# Side-chain swaps in a minibinder against an ASCH domain-containing protein

The target was an ASCH domain-containing protein from Actinomycetes.

Target sequence: MTRVVIQPSYGLPRFRRHWTQTLDRTVAFTGLADALDGRELADLRALHPAGEAHFWGASAAHDRRMAQLGTGDVVLLTGRKQVLAVGEVGLVLRNPAFARALWNPAPDVCNWDNVYSLLALTQTRIPYERVWELPGFNPGDNFMGLRLLDDTKAAAVLSGLGITTATSGTGFAVG

Starting binder: MSEEEKKHVYKFELKLEGYNDPSSDEIKKLLGMLTKEEKKALKQFYKENPEEKPKWIKMDDLDD

In silico complex, binder last:
């Protein structure tokens, strides 16, 4: 079953800077290989044979939820009371050095330690009202905090917003 | 900034997660959750990192 995460991603100035760095453009991660171990680099290359990808991240406060996220899962990146992007998850890493290489995170107060690549990314302008009308959601929900949806809400989001993934919850390696 | 002050800023920014252009009432509630020490730490942090301050927080709101 495809998992769906709703992640606030545009409310703070540093998130908007991160957005321009890794979501408005791809990153050539082969050029940052010094921050990756050999397994991580090999896995990224298998999922992203062009040697580049979009990336997003989360702080250590979200380690537990990030550990449940996997290839083929879906993230809704939110801000300004909208779903601003829908992404299909590639590789999920816990690697502070790579996060620093990607974003040069703000001072030690709030570090992104969790990083994930995106197999697909669509920037959108879906108002929260479209999500609120789906089964299991409530009008006025501001989607505070990184939220892993239960399977029923996840299915409702995928169906109701017309989201399909190429992976269908199965990892794919390309040699 | 001391390690304890950094922890206070981190905790407040976690509470900000998800807020985009909050209302005046939401701003009052969020700032009202801060202790004197947290306001002081946050004010110093935004003095040193002005680009990190959300536009809807005013420096004067962080005075005691």

Every structure and outcome here reflects a computational prediction of the interface, with nothing measured in a lab.

## Tyr10Glu, Glu17Lys and Tyr19Glu

The likely effect of Tyr10Glu, Glu17Lys and Tyr19Glu was much weaker predicted binding. In the starting binder, Tyr10 lay against target Val109 and Cys110, Glu17 hydrogen-bonded to target His62, and Tyr19 rested on target Met144. The mutant could not be placed reliably, perhaps because it put charges at nonpolar contacts while reversing another charge. The start remained the baseline.

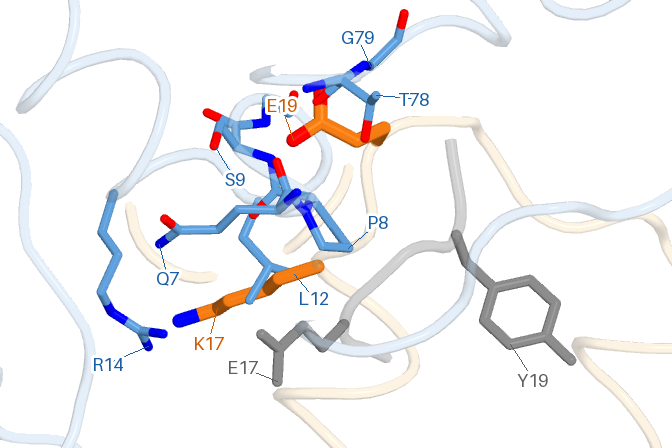
Glu17Lys and Tyr19Glu overlaid on the earlier pose, with old side chains gray, new ones orange, and target residues including Pro8, Leu12 and Arg14 blue. Dashes in these pictures mark polar contacts in a single prediction; some don't hold up in repeat predictions, and the text doesn't count them.

## Tyr10Met

What Tyr10Met did to predicted binding was improve it. In the binder's first helix, methionine kept the contacts with target Val109 and Cys110, where its flexible chain may have fitted more easily. Elsewhere, binder Gly18 and Asn20 gained hydrogen bonds to the backbones of target Gly145 and Thr78, respectively. This mutant became the baseline.

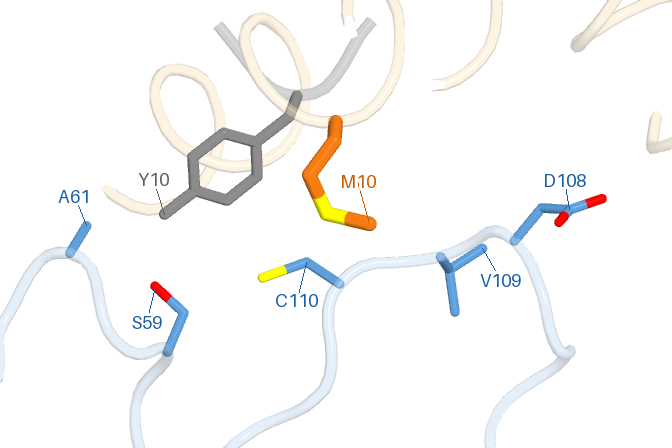
Tyr10Met with target Asp108, Val109 and Cys110.

## Met10Tyr, Leu16Ile and Asn49His

With Met10Tyr, Leu16Ile and Asn49His on the binder, computed affinity fell far below the baseline. Binder Met10 had touched target Val109 and Cys110, Leu16 had touched target Leu12, and Asn49 had lacked a consistent partner. Undoing the preceding swap may have contributed, but no dependable pose emerged to explain so large a drop.

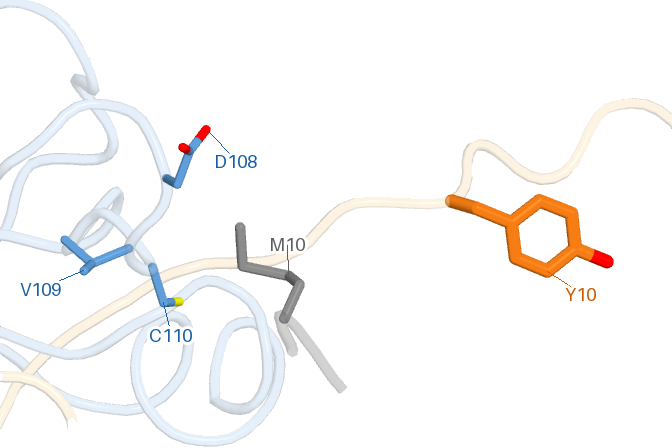
Met10Tyr overlaid on the earlier pose, with target Asp108, Val109 and Cys110.

## Asp21Thr, Glu51Asp and Lys53Ile

The loop swaps Asp21Thr, Glu51Asp and Lys53Ile were a probable impairment, and a large one. Binder Thr21 lost aspartate's hydrogen bond to the backbone of target Arg80, while positions 51 and 53 kept their contacts. Hydrogen bonds from binder Glu17 to target Ser59 and binder Gly18 to target Gly145 also disappeared, suggesting a wider loosening.

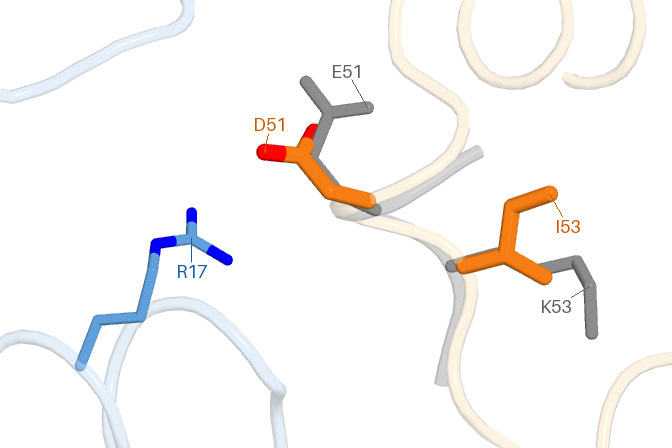
Glu51Asp and Lys53Ile with target Arg17.

## Asp21Met, Glu26Tyr and Lys53Val

Bearing Asp21Met, Glu26Tyr and Lys53Val, the binder was predicted to bind less strongly. Its position 21 again lost the bond to target Arg80. In its second helix, Tyr26 gave up glutamate's hydrogen bond to target Asn142 and contact with Met144, while loop position 53 still only grazed target Pro13. The lost polar contacts plausibly explained the decline.

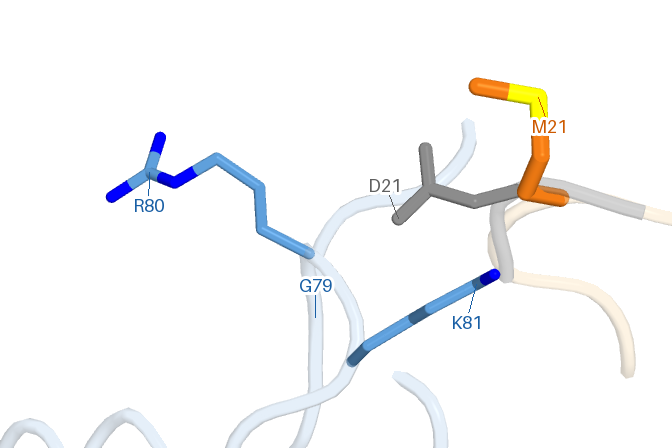
Asp21Met with target Gly79, Arg80 and Lys81.

## Lys6Met, Glu13Ala and Glu17Trp

The expected effect of Lys6Met, Glu13Ala and Glu17Trp was far weaker modelled binding. Binder Lys6 and Glu13 had formed salt bridges with target Asp108 and Arg14, respectively, and Glu17 had hydrogen-bonded to target Ser59 and Trp112. The mutant had no trustworthy pose. Removing these charges from the first helix probably mattered, though their shares could not be separated.

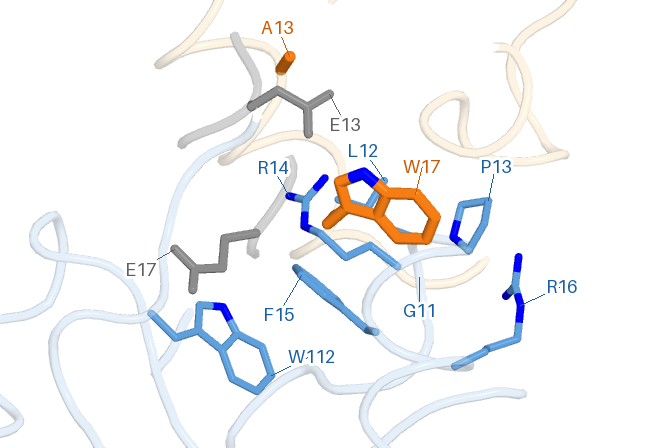
Glu17Trp and Glu13Ala overlaid on the earlier pose, with target Arg14, Phe15 and Trp112.

## Leu16Ile, Asn20Met and Glu51Tyr

Relative to the baseline, Leu16Ile, Asn20Met and Glu51Tyr improved modelled binding. Binder Ile16 still met target Leu12, and Tyr51 kept a backbone hydrogen bond to target Arg17. Loop residue Met20 traded asparagine's hydrogen bonds for packing against target Tyr10, Arg16 and Arg80, whose ring and long aliphatic stems can accommodate a nonpolar chain.

The pose shifted, bringing binder Glu13 against target Leu12 and breaking the bond from binder Asp21 to target Arg80. No single swap could be credited, and all three entered the baseline.

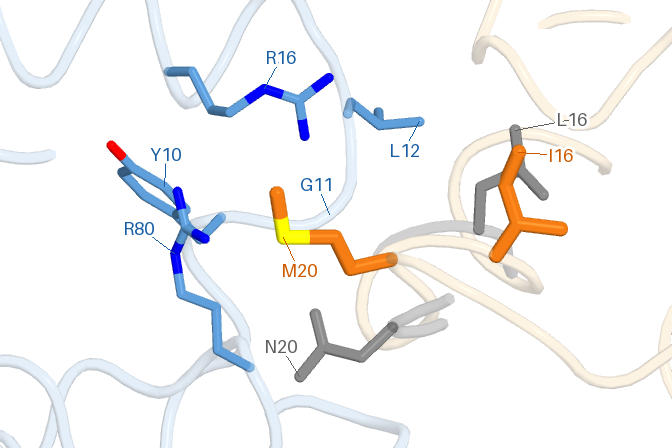
Asn20Met and Leu16Ile with target Tyr10, Leu12, Arg16 and Arg80, the old binder overlaid on the new pose.

## Glu17Tyr

With Glu17Tyr on the binder, predicted affinity decreased. Tyrosine preserved the contact with target Phe15 and the hydrogen bond to His62, and also reached target Pro8, Gly11 and Leu12. However, binder Tyr51 lost its bond to target Arg17. The site may have preferred a smaller, charged group despite the ring's extra contacts.

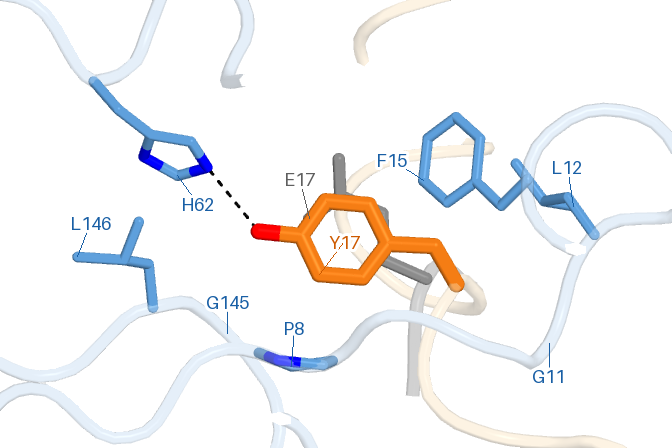
Glu17Tyr with target Pro8, Gly11, Leu12, Phe15 and His62.

## Met10Tyr, Met20Asn and Asn49His

Met10Tyr, Met20Asn and Asn49His amounted to a probable severe impairment. Binder Met10 had touched target Cys110, Asn49 had skimmed the target loop around Asp108, and Met20 had lain against target Tyr10, Arg16 and Arg80. Losing that last patch was a possible cause, but the mutant's placement was too uncertain to tell.

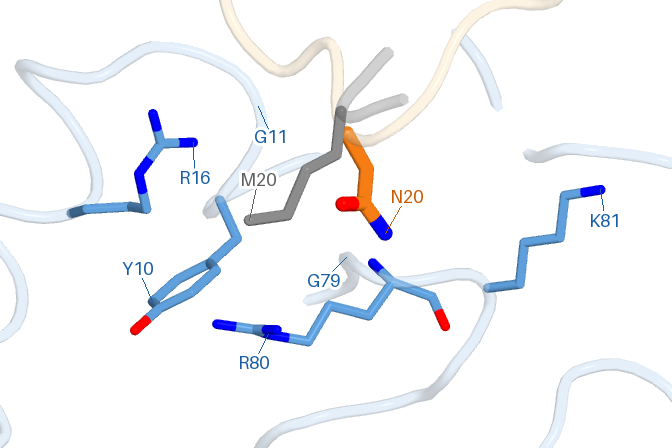
Met20Asn overlaid on the earlier pose, with target Tyr10, Arg16 and Arg80.

## Tyr19Thr, Met20Val and Glu26Ser

Carrying Tyr19Thr, Met20Val and Glu26Ser, the binder was expected to bind much less strongly. No reliable pose was found. Binder Glu26 had only brushed target Asn142, so a likelier explanation was that the short, branched Thr19 and Val20 could not reach target Met144 and the patch around Arg16.

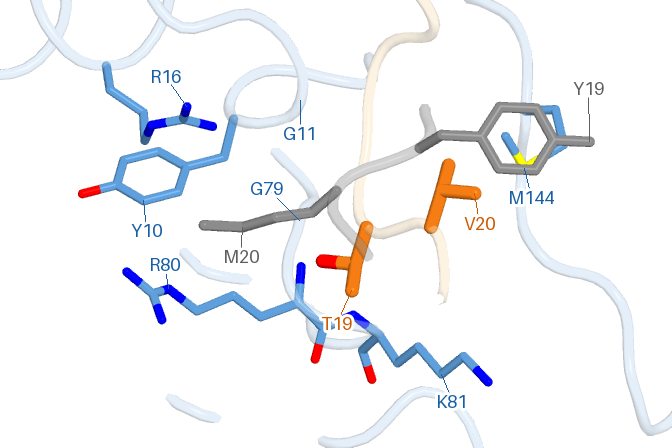
Met20Val and Tyr19Thr overlaid on the earlier pose, with target Tyr10, Arg16, Arg80 and Met144.

## Gly18Gln, Glu26Ser and Glu52Ala

The result of Gly18Gln, Glu26Ser and Glu52Ala was much weaker computed binding. Binder Gly18 and Glu26 had made only glancing contacts, whereas Glu52 had formed salt bridges with target Arg14 and Arg17. Alanine lost those bridges and the pose shifted, which suggested that this loop acid had helped anchor the binder.

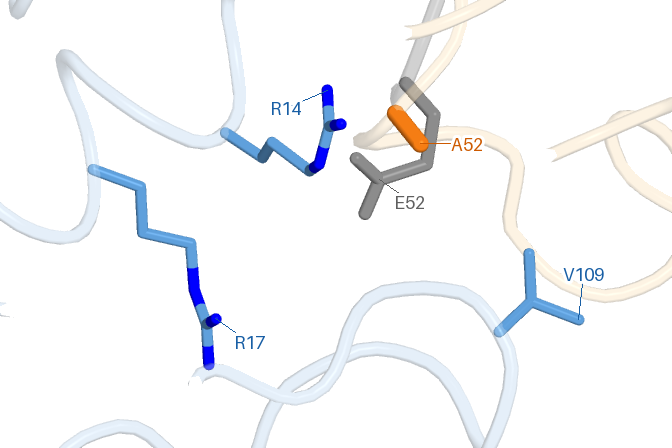
Glu52Ala with target Arg14, Arg17 and Val109.

## Lys6Thr, Leu14Ile and Glu17Pro

What Lys6Thr, Leu14Ile and Glu17Pro did to computed binding was reduce it sharply. The original residues had engaged target Asp108, Ala61 and His62, respectively, and the mutant could not be positioned with confidence. Proline and beta-branched side chains are poor helix formers, so the first helix may have suffered along with its contacts.

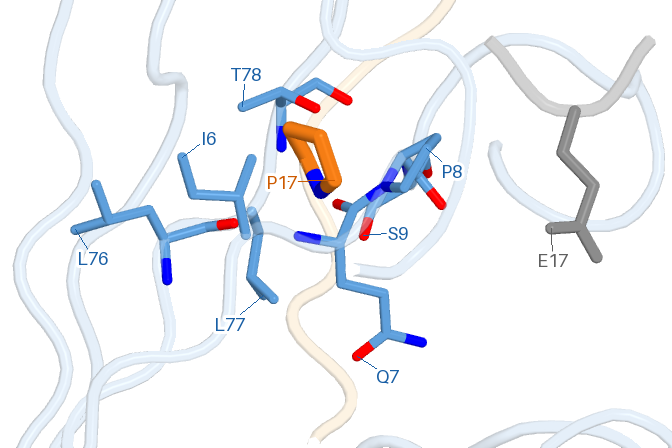
Glu17Pro overlaid on the earlier pose, with target Gln7, Pro8, Ser9 and Thr78.

## Gly18Lys, Glu26Asp and Tyr51Glu

With Gly18Lys, Glu26Asp and Tyr51Glu, modelled affinity dropped below the baseline. Binder Lys18 settled against target Met144, Asp26 lost a marginal contact, and Glu51 retained the backbone bond to target Arg17. These contacts did not explain the decline.

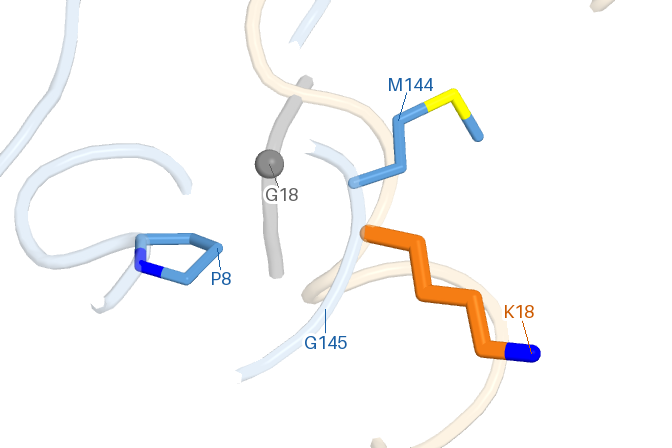
Gly18Lys with target Pro8, Met144 and Gly145.

## Met10Tyr, Lys15Leu and Asn49His

Met10Tyr, Lys15Leu and Asn49His were a probable improvement. Binder Tyr10 kept methionine's contact with target Cys110, adding Val109 and a hydrogen bond to the Asp108 backbone. Where asparagine had hardly touched, binder His49 bonded to the backbone of target Pro107 and leaned on Val109. Binder position 15 had no lasting partner before or after.

All three swaps joined the baseline. Tyr10 and His49 had appeared together in two much poorer mutants, so their value apparently depended on the surrounding sequence.

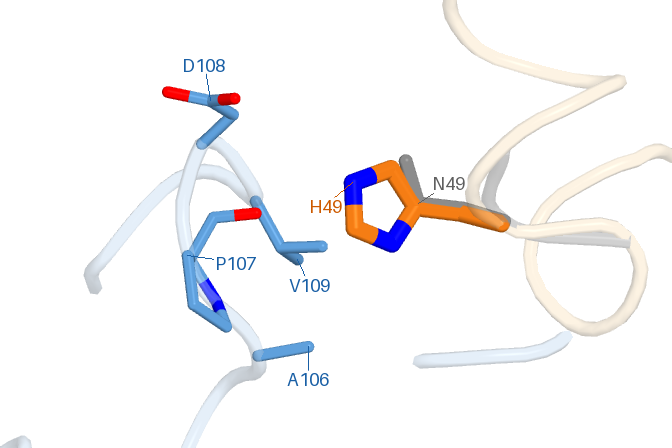
Asn49His with target Ala106, Pro107, Asp108 and Val109.

## Glu17Ile, Tyr19Leu and Glu52Met

Bearing Glu17Ile, Tyr19Leu and Glu52Met, the binder was predicted to hold the target far less strongly. Its pose was uncertain. The swaps removed the acids facing target His62, Arg14 and Arg17 and the ring on Met144, and aliphatic replacements presumably could not reproduce the polar interactions.

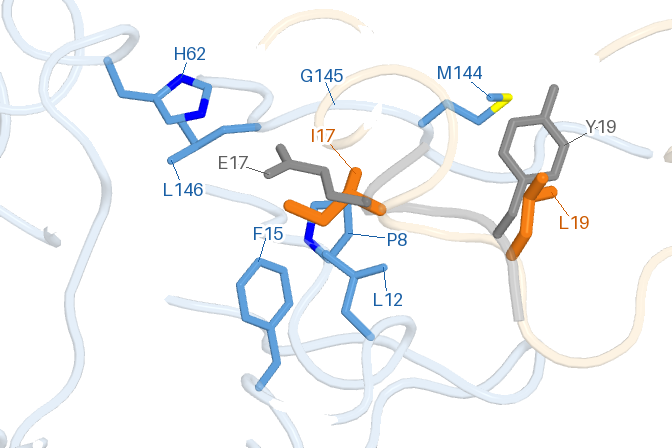
Glu17Ile and Tyr19Leu with target Pro8, Phe15, His62 and Met144.

## Glu17Pro

The effect of Glu17Pro alone was much weaker predicted binding. Proline lost the hydrogen bond to target His62 and the packing against Phe15, making only faint contacts itself. Neighboring binder Tyr19 moved from target Met144 to Lys81, suggesting that proline also redirected the loop after the first helix. The swap was not kept.

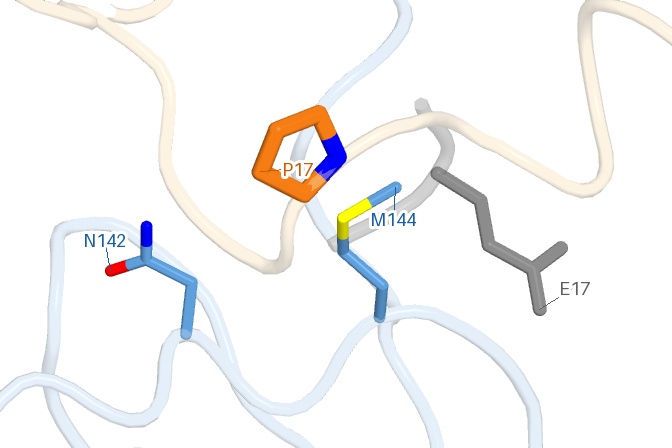
Glu17Pro with target Asn142 and Met144, the old binder overlaid on the new pose.

## What the predictions favored

The best design carried Lys15Leu, Leu16Ile, Asn20Met, Asn49His and Glu51Tyr, with position 10 back to tyrosine. It ranked far above the start, with a confidently predicted interface.

Final binder: MSEEEKKHVYKFELLIEGYMDPSSDEIKKLLGMLTKEEKKALKQFYKEHPYEKPKWIKMDDLDD

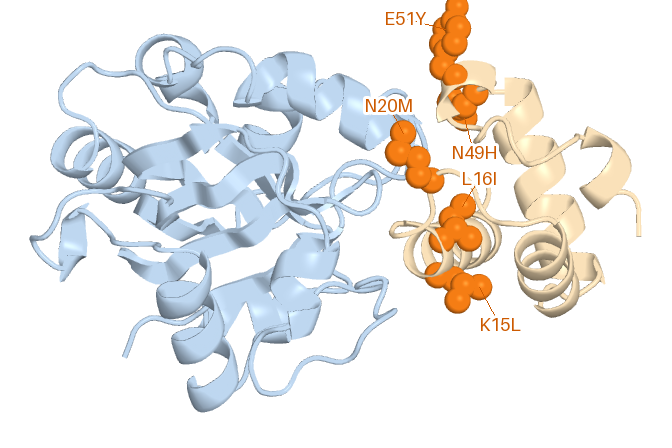
The final complex, with the target pale blue, the binder pale orange, and side chains that differ from the start as orange spheres.

The predictions favored matched charges: binder Lys6 against target Asp108, Glu13 against target Arg14, and Glu52 against target Arg14 and Arg17. The clearest evidence was for binder Glu17, which bonded to target His62 and outranked both tyrosine and proline in single swaps.

They also favored substantial packing side chains, although this evidence came mostly from combined swaps: binder Tyr19 on target Met144, and binder Met20 on target Tyr10, Arg16 and Arg80. The target loop from Pro107 to Cys110 suited methionine or tyrosine at binder position 10, depending on context, with His49 alongside in the best design.

The changes to avoid, by these predictions, were stripping the paired charges, shortening binder residues 19 and 20 together, and placing a bulky ring or proline at binder position 17.